# Reshaping a Nanobody Surface for a STAS/SEC14 Domain

The target is a STAS/SEC14 domain-containing protein from Sphingomonas, and the binder is a nanobody, a single antibody domain that reaches its target mainly through three loops, CDR1, CDR2 and CDR3. Every structure here is a computer model, and every verdict on binding is a prediction drawn from the modeled interface, not a laboratory measurement. Residues are numbered sequentially along each chain.

Target sequence: MRIEDPSFTVWIDDRHIIHIHAQGTWSAEIADRYWRAFGPFLEESRRHFGFAKVLVDRRGAPVMPPALIQAMREGILTHYRQNDWLALVVDSSPLKSQARQNYPLEHLEAFLSYDAALAWLTNA

Starting binder sequence: EVKLVESGGGLVQPGGSLRLSCAASGSISGFEYMGWYRQTPGKQRDLVADIDSRGNPDYGDSVKGRFTISRDNTKNTVYLQMNSLKPEDTAVYYCYGFSFSNEEYWGQGTQVTVSS

Backbone model:
């Protein structure tokens, strides 16, 4: 299962972990397409584990404007469950701090390494 | 105002090791993250490793398994042990602090050169 959009790629691996690469500057329309595309992946991962395992690679991503930050926070609150596991891969310490502040999930962690994020989700 | 001063840079052959130290002029308890960034000419600073206030380290993909970061709050010092050094590790290494008040602190940099 794989979706390729100009602004994001979503796919699920043979371990039922969801992988996301987000790129470019997002509009409200792009965010809306993202959440619609993402729903079926959440259902598949949850069918396997009883919760979702999600890895989001944001290395090289631009700074989000405040309205997009709020829209993404609302999307997370709408689509994720508290027992879902979310690993973010980022490339700066301030972005790690912002992720911990803006994504209010019980099982959220930010990483500098894709492999460390994947290992963390594998052991979830 | 806390100041960060690096030491331990130098010239080393491929496969060699170096230990960088970053001494802070005051308490580092106010830093949510401390770490090391590196920069080659003409490029932006890249995060090498950071360590949070509880001592949990994190590493970029290119250095994981070769570098070890540690934090000594009693000495107000952060260390970077660099093993199995490669020519692509050649850079100016900057000590970095990110406070709980979202303020960034930078050292002056120390040169690391890996060359045969």
């Amino acid at each position: 299962m794989r979706i390729e959009d100009p602004s994001f790629t979503v796919w699920i691996d043979d371990r039922h972990i969801i992988h996301i690469h987000a790129q470019g500057t997002w509009s409200a329309e792009i965010a809306d397409r993202y959440w619609r595309a993402f729903g079926p992946f959440l259902e598949e991962s949850r069918r396997h584990f009883g919760f979702a395992k999600v890895l989001v690679d944001r290395r090289g991503a631009p700074v989000m404007p405040p309205a997009l930050i709020q829209a993404m926070r609302e999307g997370i609150l709408t689509h994720y469950r508290q027992n879902d596991w979310l690993a973010l891969v980022v490339d700066s310490s301030p972005l790690k701090s912002q992720a911990r502040q803006n994504y209010p999930l019980e099982h959220l962690e930010a990483f500098l390494s894709y492999d460390a994020a994947l290992a963390w989700l594998t052991n979830a | 105002e806390v100041k960060l001063v690096e030491s331990g840079g130098g010239l080393v052959q491929p496969g060699g090791s170096l230990r960088l130290s970053c001494a802070a002029s005051g308490s580092i308890s106010g830093f949510e993250y401390m770490g090391w960034y590196r920069q080659t000419p003409g490029k932006q600073r890249d995060l090498v490793a950071d360590i949070d206030s509880r001592g949990n380290p994190d590493y970029g993909d290119s250095v994981k398994g070769r570098f070890t970061i540690s934090r000594d709050n009693t000495k107000n010092t952060v260390y970077l042990q660099m093993n199995s050094l490669k020519p692509e590790d050649t850079a100016v290494y900057y000590c970095y602090g990110f406070s709980f008040s979202n303020e960034e602190y930078w050292g002056q940099g120390t040169q690391v050169t890996v060359s045969s």

How does the starting design sit? It lies across a target helix carrying S93, P94, K96, S97 and R100, and reaches the neighboring strand and loop around F111, L112 and S113. In CDR1, binder E32 hydrogen-bonds to target S97, while Y33 packs against S93, K96 and S97 and hydrogen-bonds to R100. In CDR2, D50 hydrogen-bonds to S93, and both D50 and D58 form salt bridges with K96. D58 also packs on F111 and L112 and hydrogen-bonds to the backbone of L112. In CDR3, F98 packs on P94 and S97. Framework residues Y37, L47 and D61 add contacts at the edges.

Each round below makes one or more substitutions in the baseline, meaning the best design so far.

## 1. Y33H

Problem: Binder Y33 sits in CDR1, facing the target helix. What happens when Y33H swaps its large phenol ring for the smaller, more polar ring of histidine?

Solution: Y33H ranks far worse than the baseline, so the starting design stays in place. The tyrosine packs on target S93, K96 and S97 and hydrogen-bonds to R100. With histidine, the model settles on no placement it can trust, so the new contacts cannot be read. A likely reason is that histidine offers less ring surface to the helix.

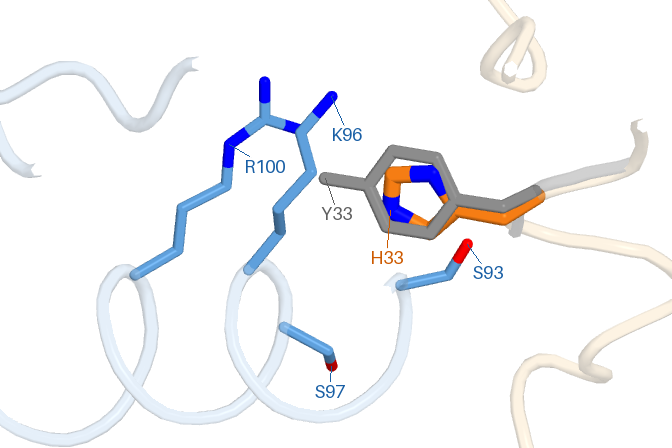
Close-up of Y33H, with the variant laid onto the earlier design's pose, the old side chain gray, the new one orange and target residues S93, K96, S97 and R100 blue. Dashes in these pictures mark polar contacts in a single prediction; only those that persist from model to model count as bonds in the text.

## 2. D52N

Problem: Binder D52 is in CDR2, near the target but hardly engaged with it. Does D52N, which removes a negative charge while keeping nearly the same size, help or hurt?

Solution: On its own, D52N is predicted to bind worse, and the baseline is unchanged. The local contacts alone would not suggest this. D52 only grazes target R100, whereas N52 hydrogen-bonds to target E109, and binder R54 and E32 gain salt bridges with E109 and R100. Yet the whole pose shifts: binder Y33 loses its packing on S93 and its hydrogen bond to R100, and Y37 loses its bond to the backbone of S93. Those losses may outweigh the gains.

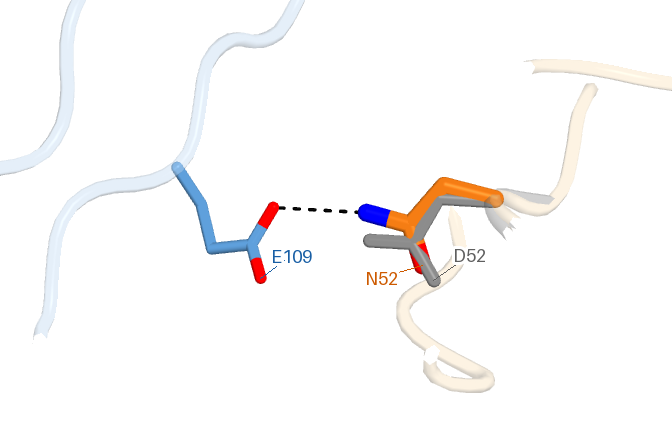
Close-up of D52N, with the old binder laid onto the new pose and target residue E109 drawn.

## 3. D50E + D52N

Problem: What if the same D52N is joined by D50E, which keeps the acid at CDR2 position 50 but lengthens its side chain by one carbon?

Solution: The pair ranks better than the baseline and becomes the new one. E50 keeps both of D50's contacts, the hydrogen bond to target S93 and the salt bridge with K96. N52 again bonds to E109, R54 and E32 again gain their salt bridges, and D58 adds a hydrogen bond to the backbone of S113. Binder Y33 still loses its bond to R100, Y37 its bond to S93, and L47 its packing on D91. Since D52N alone ranks worse, D50E makes the difference in this setting, though the contact list does not show why. D50E by itself remains untested.

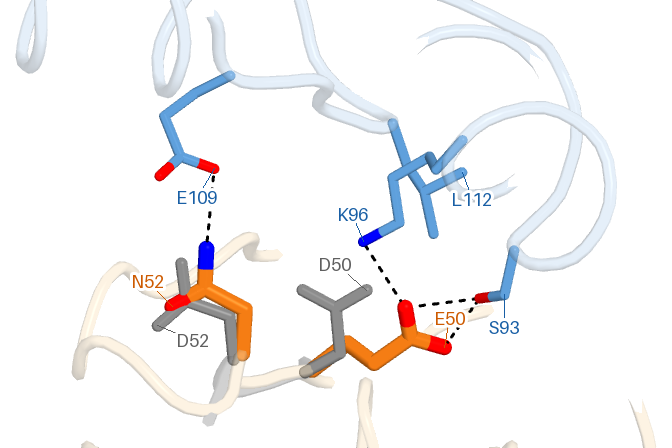
Close-up of D50E and D52N, with the old binder laid onto the new pose and target residues S93, K96, E109 and L112 drawn.

## 4. Y96Q

Problem: Binder Y96 lies in CDR3, over the start of the target helix. Can Y96Q replace its aromatic ring with a flexible, polar amide?

Solution: Y96Q is predicted to be severely damaging and is not kept. The tyrosine packs on target S93, while the glutamine holds no lasting contact. The effect spreads: binder Y33 loses its packing on S97, and D58 loses a hydrogen bond to S113. Glutamine has no ring to cover the helix surface, which plausibly explains the loss.

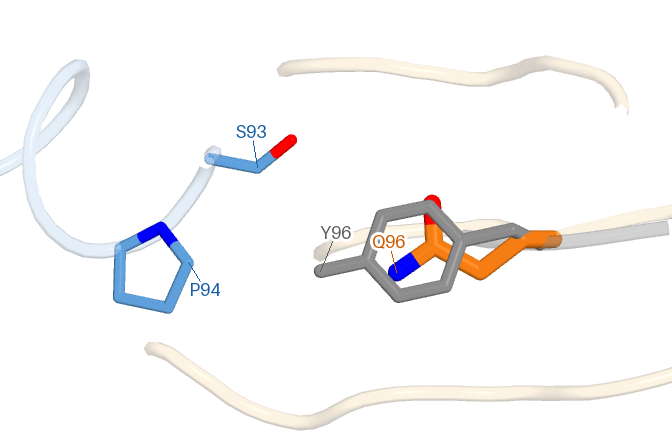
Close-up of Y96Q, with target residues S93 and P94 drawn.

## 5. N102L

Problem: Binder N102 is a polar CDR3 residue at the rim of the interface. Does N102L, a greasy side chain of similar size, find something to hold?

Solution: N102L is predicted to be tolerated, with no real change in rank, so the baseline stands. Both the asparagine and the leucine make only light contact with target S97 and Q101. With so little touching before or after, a neutral result is unsurprising.

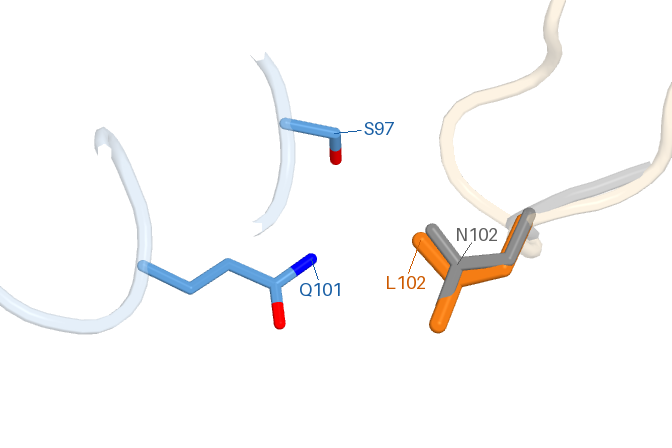
Close-up of N102L, with target residues S97 and Q101 drawn.

## 6. Y33F + F98L

Problem: Two aromatic positions change together. Y33F removes only the hydroxyl from the CDR1 tyrosine, and F98L trades the CDR3 phenyl ring for a branched aliphatic chain. Do they hold their ground?

Solution: Together they are expected to reduce affinity, and neither is carried forward. F33 still packs on target K96 and S97, as Y33 does. L98 keeps S93 and P94 but gives up S97. Elsewhere, binder N56 gains a hydrogen bond to E109 and D58 loses one to S113. The smaller reach of leucine may contribute, but the round cannot divide the blame between the two substitutions.

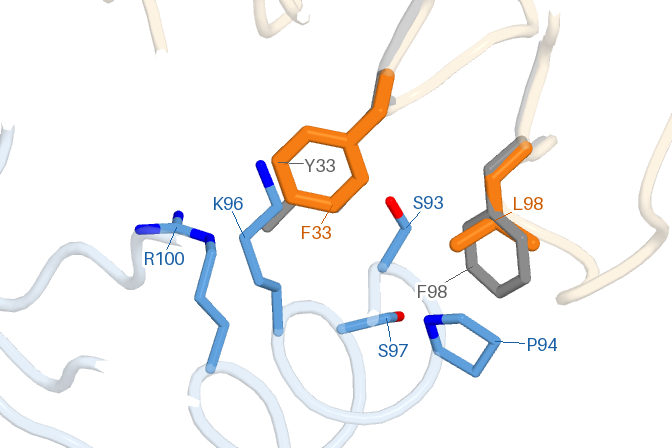
Close-up of Y33F and F98L, with target residues S93, P94, K96, S97 and R100 drawn.

## 7. N102S

Problem: Back at the CDR3 rim, does N102S, a smaller polar residue, alter the picture?

Solution: The rank is essentially unchanged, and the baseline stays. Asparagine brushes target S97 and Q101; serine brushes only Q101. Shortening a side chain that does so little appears to cost nothing noticeable.

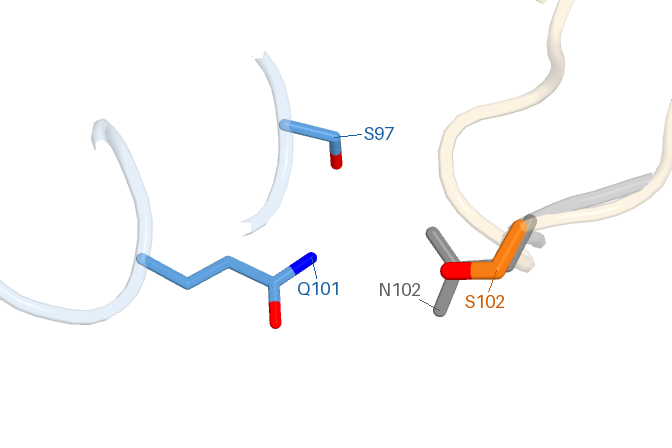
Close-up of N102S, with target residues S97 and Q101 drawn.

## 8. N56I

Problem: Binder N56 is at the tip of CDR2, near a target patch that includes F111 and W120. What does N56I do by replacing a polar amide with a branched hydrocarbon?

Solution: N56I is predicted to improve binding and joins the baseline. Asparagine makes only slight contact with target E109, F111 and W120, whereas isoleucine packs firmly on all three. The backbone of binder Y59 also gains a hydrogen bond to S113, while D58 loses one there. The likely reason is simple: a nonpolar side chain suits the two aromatic residues better than a polar one.

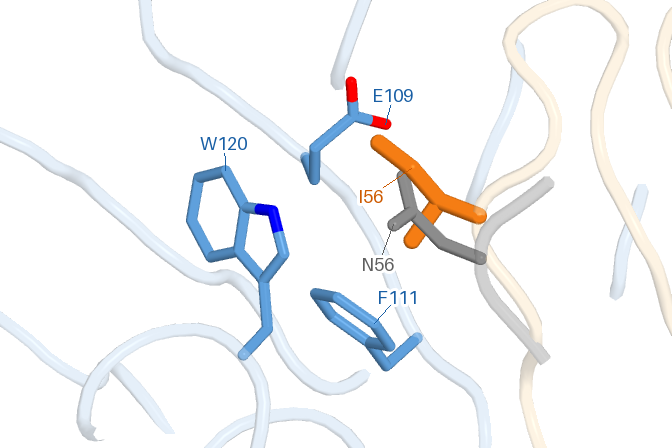
Close-up of N56I, with target residues E109, F111 and W120 drawn.

## 9. E50M

Problem: Position 50 now carries glutamate. Can E50M keep the length of that side chain but drop its charge?

Solution: E50M ranks far worse, and E50 is retained. The glutamate hydrogen-bonds to target S93 and forms a salt bridge with K96; the methionine merely packs on K96. Binder Y96 picks up a hydrogen bond to S93, but F98 loses its packing on S97. An uncharged side chain cannot pair with the lysine's positive charge, which probably accounts for much of the drop.

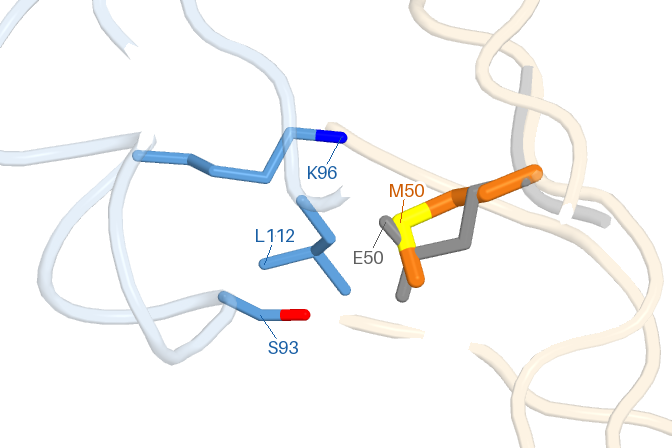
Close-up of E50M, with target residues S93, K96 and L112 drawn.

## 10. D58V + F98H

Problem: D58V replaces a CDR2 acid with a small hydrophobic residue, while F98H gives CDR3 a more polar ring. Can the interface absorb both?

Solution: The combination is predicted to impair binding badly, and the baseline is unchanged. In it, D58 forms a salt bridge with target K96, packs on F111 and L112, and hydrogen-bonds to the backbone of L112 and S113; F98 packs on S93, P94 and S97. The variant yields no dependable placement, so neither new side chain can be assigned contacts. Valine cannot replace the acid's charge, a plausible part of the problem, but the two effects are not separated.

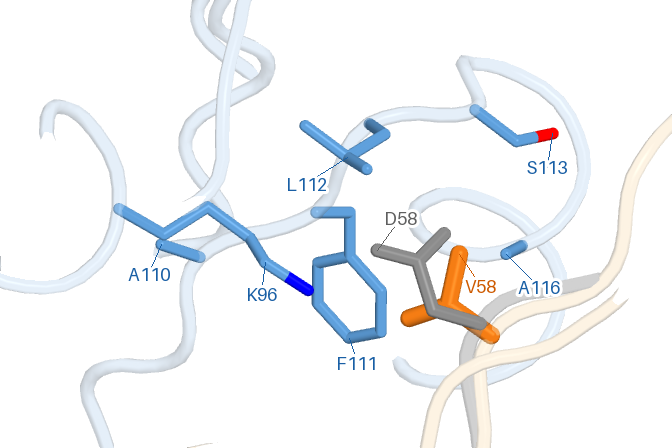
Close-up of D58V, with the variant laid onto the earlier design's pose and target residues K96, A110, F111, L112, S113 and A116 drawn.

## 11. N102L, revisited

Problem: The baseline has gained I56 since N102L was first tried. Does the same leucine behave differently now?

Solution: It does not: N102L again ranks about level, and N102 stays. Both side chains still only skim target S97 and Q101, so the new CDR2 residue seems to have no bearing on this spot.

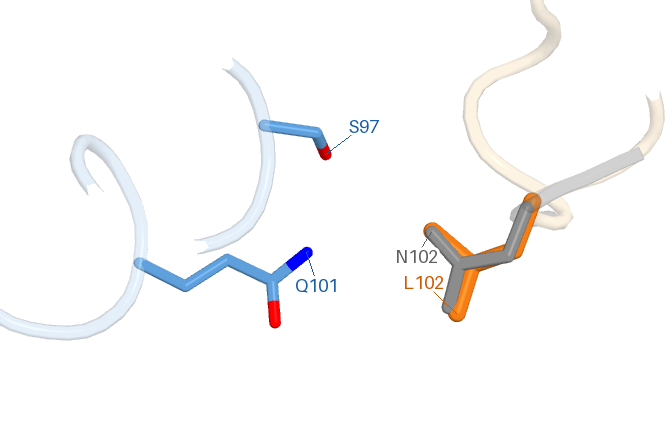
Close-up of N102L on the newer baseline, with target residues S97 and Q101 drawn.

## 12. E32W

Problem: Binder E32 is a CDR1 acid beside the target helix. Would E32W, a much larger aromatic residue, serve there instead?

Solution: E32W is predicted to be highly damaging, and E32 remains. The glutamate hydrogen-bonds to target S97 and packs against it, but the tryptophan makes only faint contact with S97 and R100. Its size buys no packing here, and it lacks the acid's negative charge, which may suit a surface containing R100.

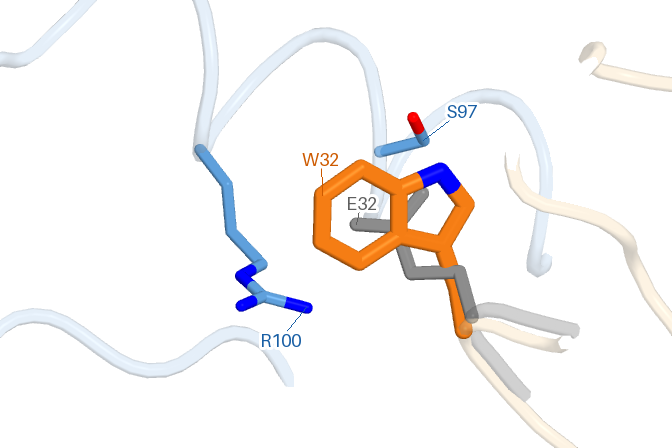
Close-up of E32W, with target residues S97 and R100 drawn.

## 13. Y59W

Problem: Binder Y59, in CDR2, touches the target only through its backbone. Does Y59W, with a larger double ring, change what the side chain contributes?

Solution: Y59W is expected to enhance affinity and becomes part of the baseline. The backbone hydrogen bond to target S113 survives, and the tryptophan side chain now packs on D115, A116 and A119. Binder F98 loses its packing on S93 in exchange. The wider ring probably helps by covering more of the small alanines.

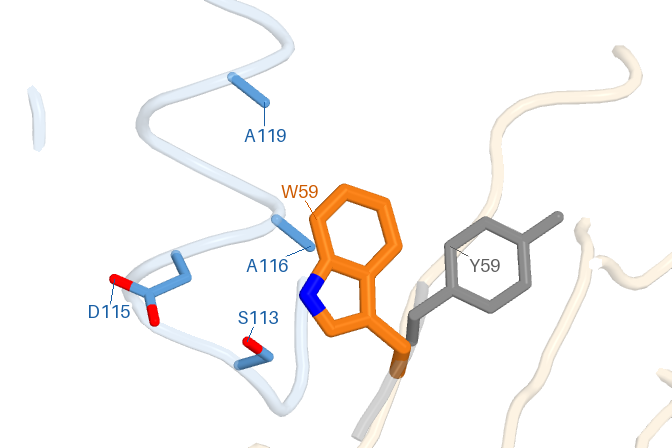
Close-up of Y59W, with target residues S113, D115, A116 and A119 drawn.

## 14. N102G

Problem: What if position 102 loses its side chain altogether, as in N102G?

Solution: The design holds level, and the baseline is kept. Asparagine's light touch on target S97 and Q101 disappears, and glycine makes no lasting contact of its own. This suggests that the side chain at 102 contributes very little.

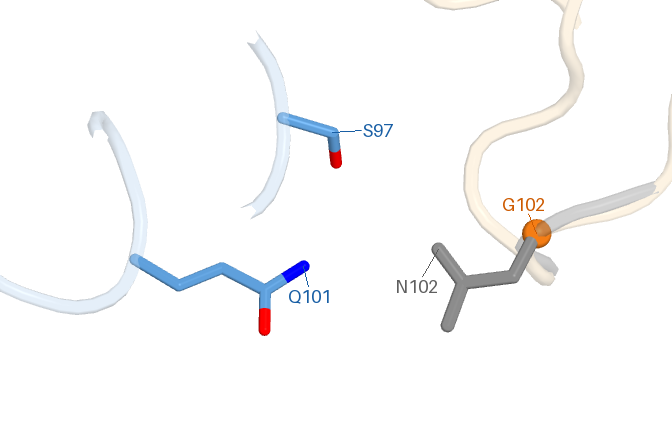
Close-up of N102G, with target residues S97 and Q101 drawn.

## 15. E32K + D58Q

Problem: Two acids change at once. E32K reverses the charge in CDR1, and D58Q neutralizes the one in CDR2. How does the interface respond?

Solution: The pair ranks far worse and is set aside. It removes E32's hydrogen bond to target S97 as well as D58's salt bridge with K96 and its bonds to the backbone of L112 and S113. No reliable placement emerges for the variant. Losing negative charge near K96 and R100 is a reasonable explanation, though the shares of the two substitutions stay unknown.

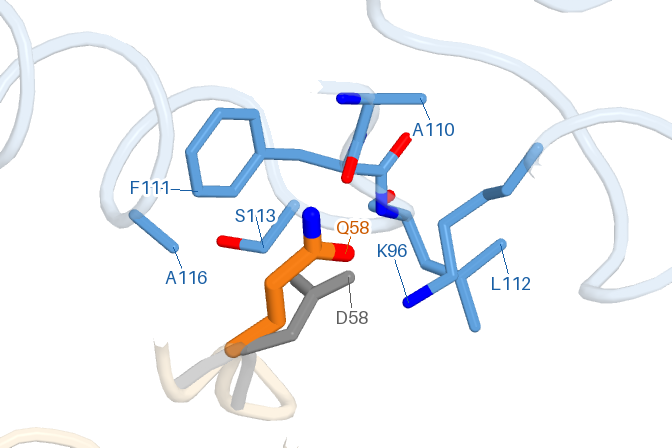
Close-up of D58Q, with the variant laid onto the earlier design's pose and target residues K96, A110, F111, L112, S113 and A116 drawn.

## 16. N102H

Problem: Can N102H, with its polar ring, turn the loose CDR3 rim into a real contact?

Solution: It gains a contact but no clear advantage: N102H ranks about the same, and N102 is kept. The histidine hydrogen-bonds to target Q101, where asparagine only grazes Q101 and S97. A single polar bond at the rim may simply add too little to register.

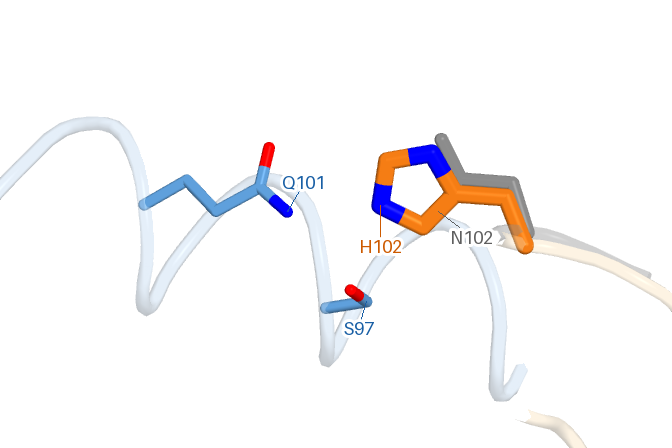
Close-up of N102H, with target residues S97 and Q101 drawn.

## 17. R54D

Problem: Binder R54 is a positively charged CDR2 residue. What follows from R54D, a full reversal of charge?

Solution: Surprisingly little: R54D is predicted to be tolerated, and the baseline keeps R54. The arginine forms a salt bridge with target E109 but also sits near the like-charged R100. The aspartate gives up that salt bridge and finds itself close to E109, another acid. The lost attraction would suggest a penalty, so the contacts do not fully explain the neutral result.

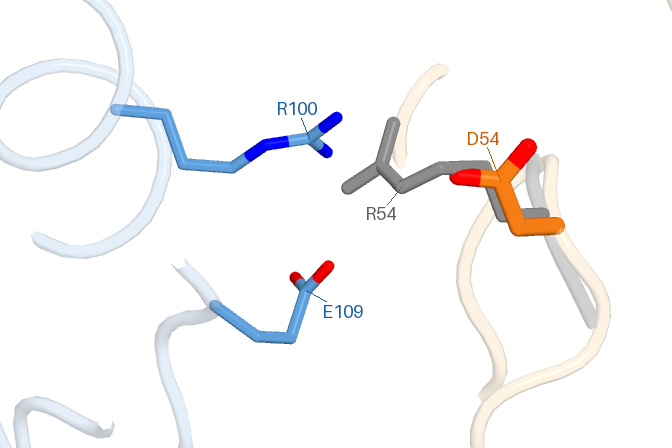
Close-up of R54D, with target residues R100 and E109 drawn.

## 18. Y33F + E104F

Problem: Y33F returns, this time with E104F, which places an aromatic ring at a CDR3 position near target P94. Does the added ring pay off?

Solution: The pair is predicted to bind worse, so the baseline stands. F33 packs on target S93, K96 and S97, and F104 packs on P94, which E104 scarcely reaches. In return, binder Y96 loses its packing on S93, and F98 exchanges S97 for S93. The disturbed CDR3 contacts may offset the new ones, but the two substitutions cannot be judged apart.

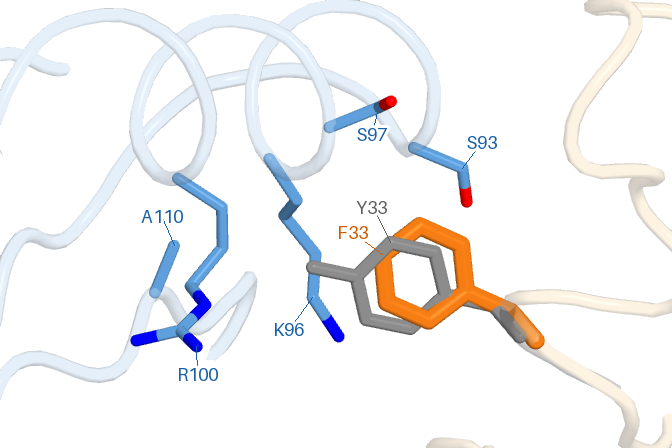
Close-up of Y33F, with target residues S93, K96, S97, R100 and A110 drawn.

## The final design

The overall best is the baseline set in round 13. It carries D50E + D52N + N56I + Y59W and ranks far better than the starting design, with a confidently modeled interface.

Final binder sequence: EVKLVESGGGLVQPGGSLRLSCAASGSISGFEYMGWYRQTPGKQRDLVAEINSRGIPDWGDSVKGRFTISRDNTKNTVYLQMNSLKPEDTAVYYCYGFSFSNEEYWGQGTQVTVSS

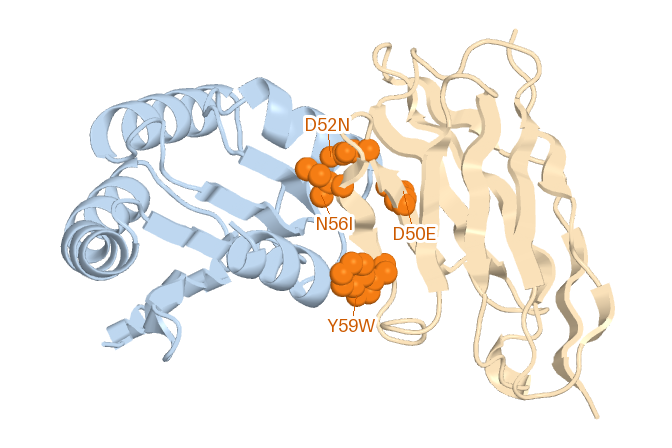
The whole final complex, with the target pale blue, the binder pale orange and the side chains that differ from the start shown as orange spheres.

## What this target wants from a binder

Which positions carry the interface? The predictions favor acids facing the target's K96 and the nearby helix. At 50, a negative charge matters: glutamate does well beside N52, while methionine ranks far worse. At 32, glutamate is favored over tryptophan; lysine also fails, but only alongside D58Q. D58 looks important too, since both designs that lose it fall far behind, though each carries a second substitution.

Where do rings and greasy side chains belong? Isoleucine at 56 suits the patch of E109, F111 and W120, and tryptophan at 59 suits the surface around A116 and A119. Tyrosine at 96 is strongly preferred to glutamine. Tyrosine at 33 is clearly preferred to histidine, while phenylalanine there appears only in pairs that rank worse. Phenylalanine at 98 is probably worth keeping, but its replacements were never tested alone.

What is flexible, and what is best avoided? Position 102 accepts leucine, serine, glycine or histidine with no clear change, and 54 tolerates a reversed charge. Asparagine at 52 is favored only together with glutamate at 50. The predictions advise against removing the acids near K96, shrinking or replacing the rings that cover the helix, and judging a substitution by its new contacts alone, because a shifted pose can cost more than a new bond returns.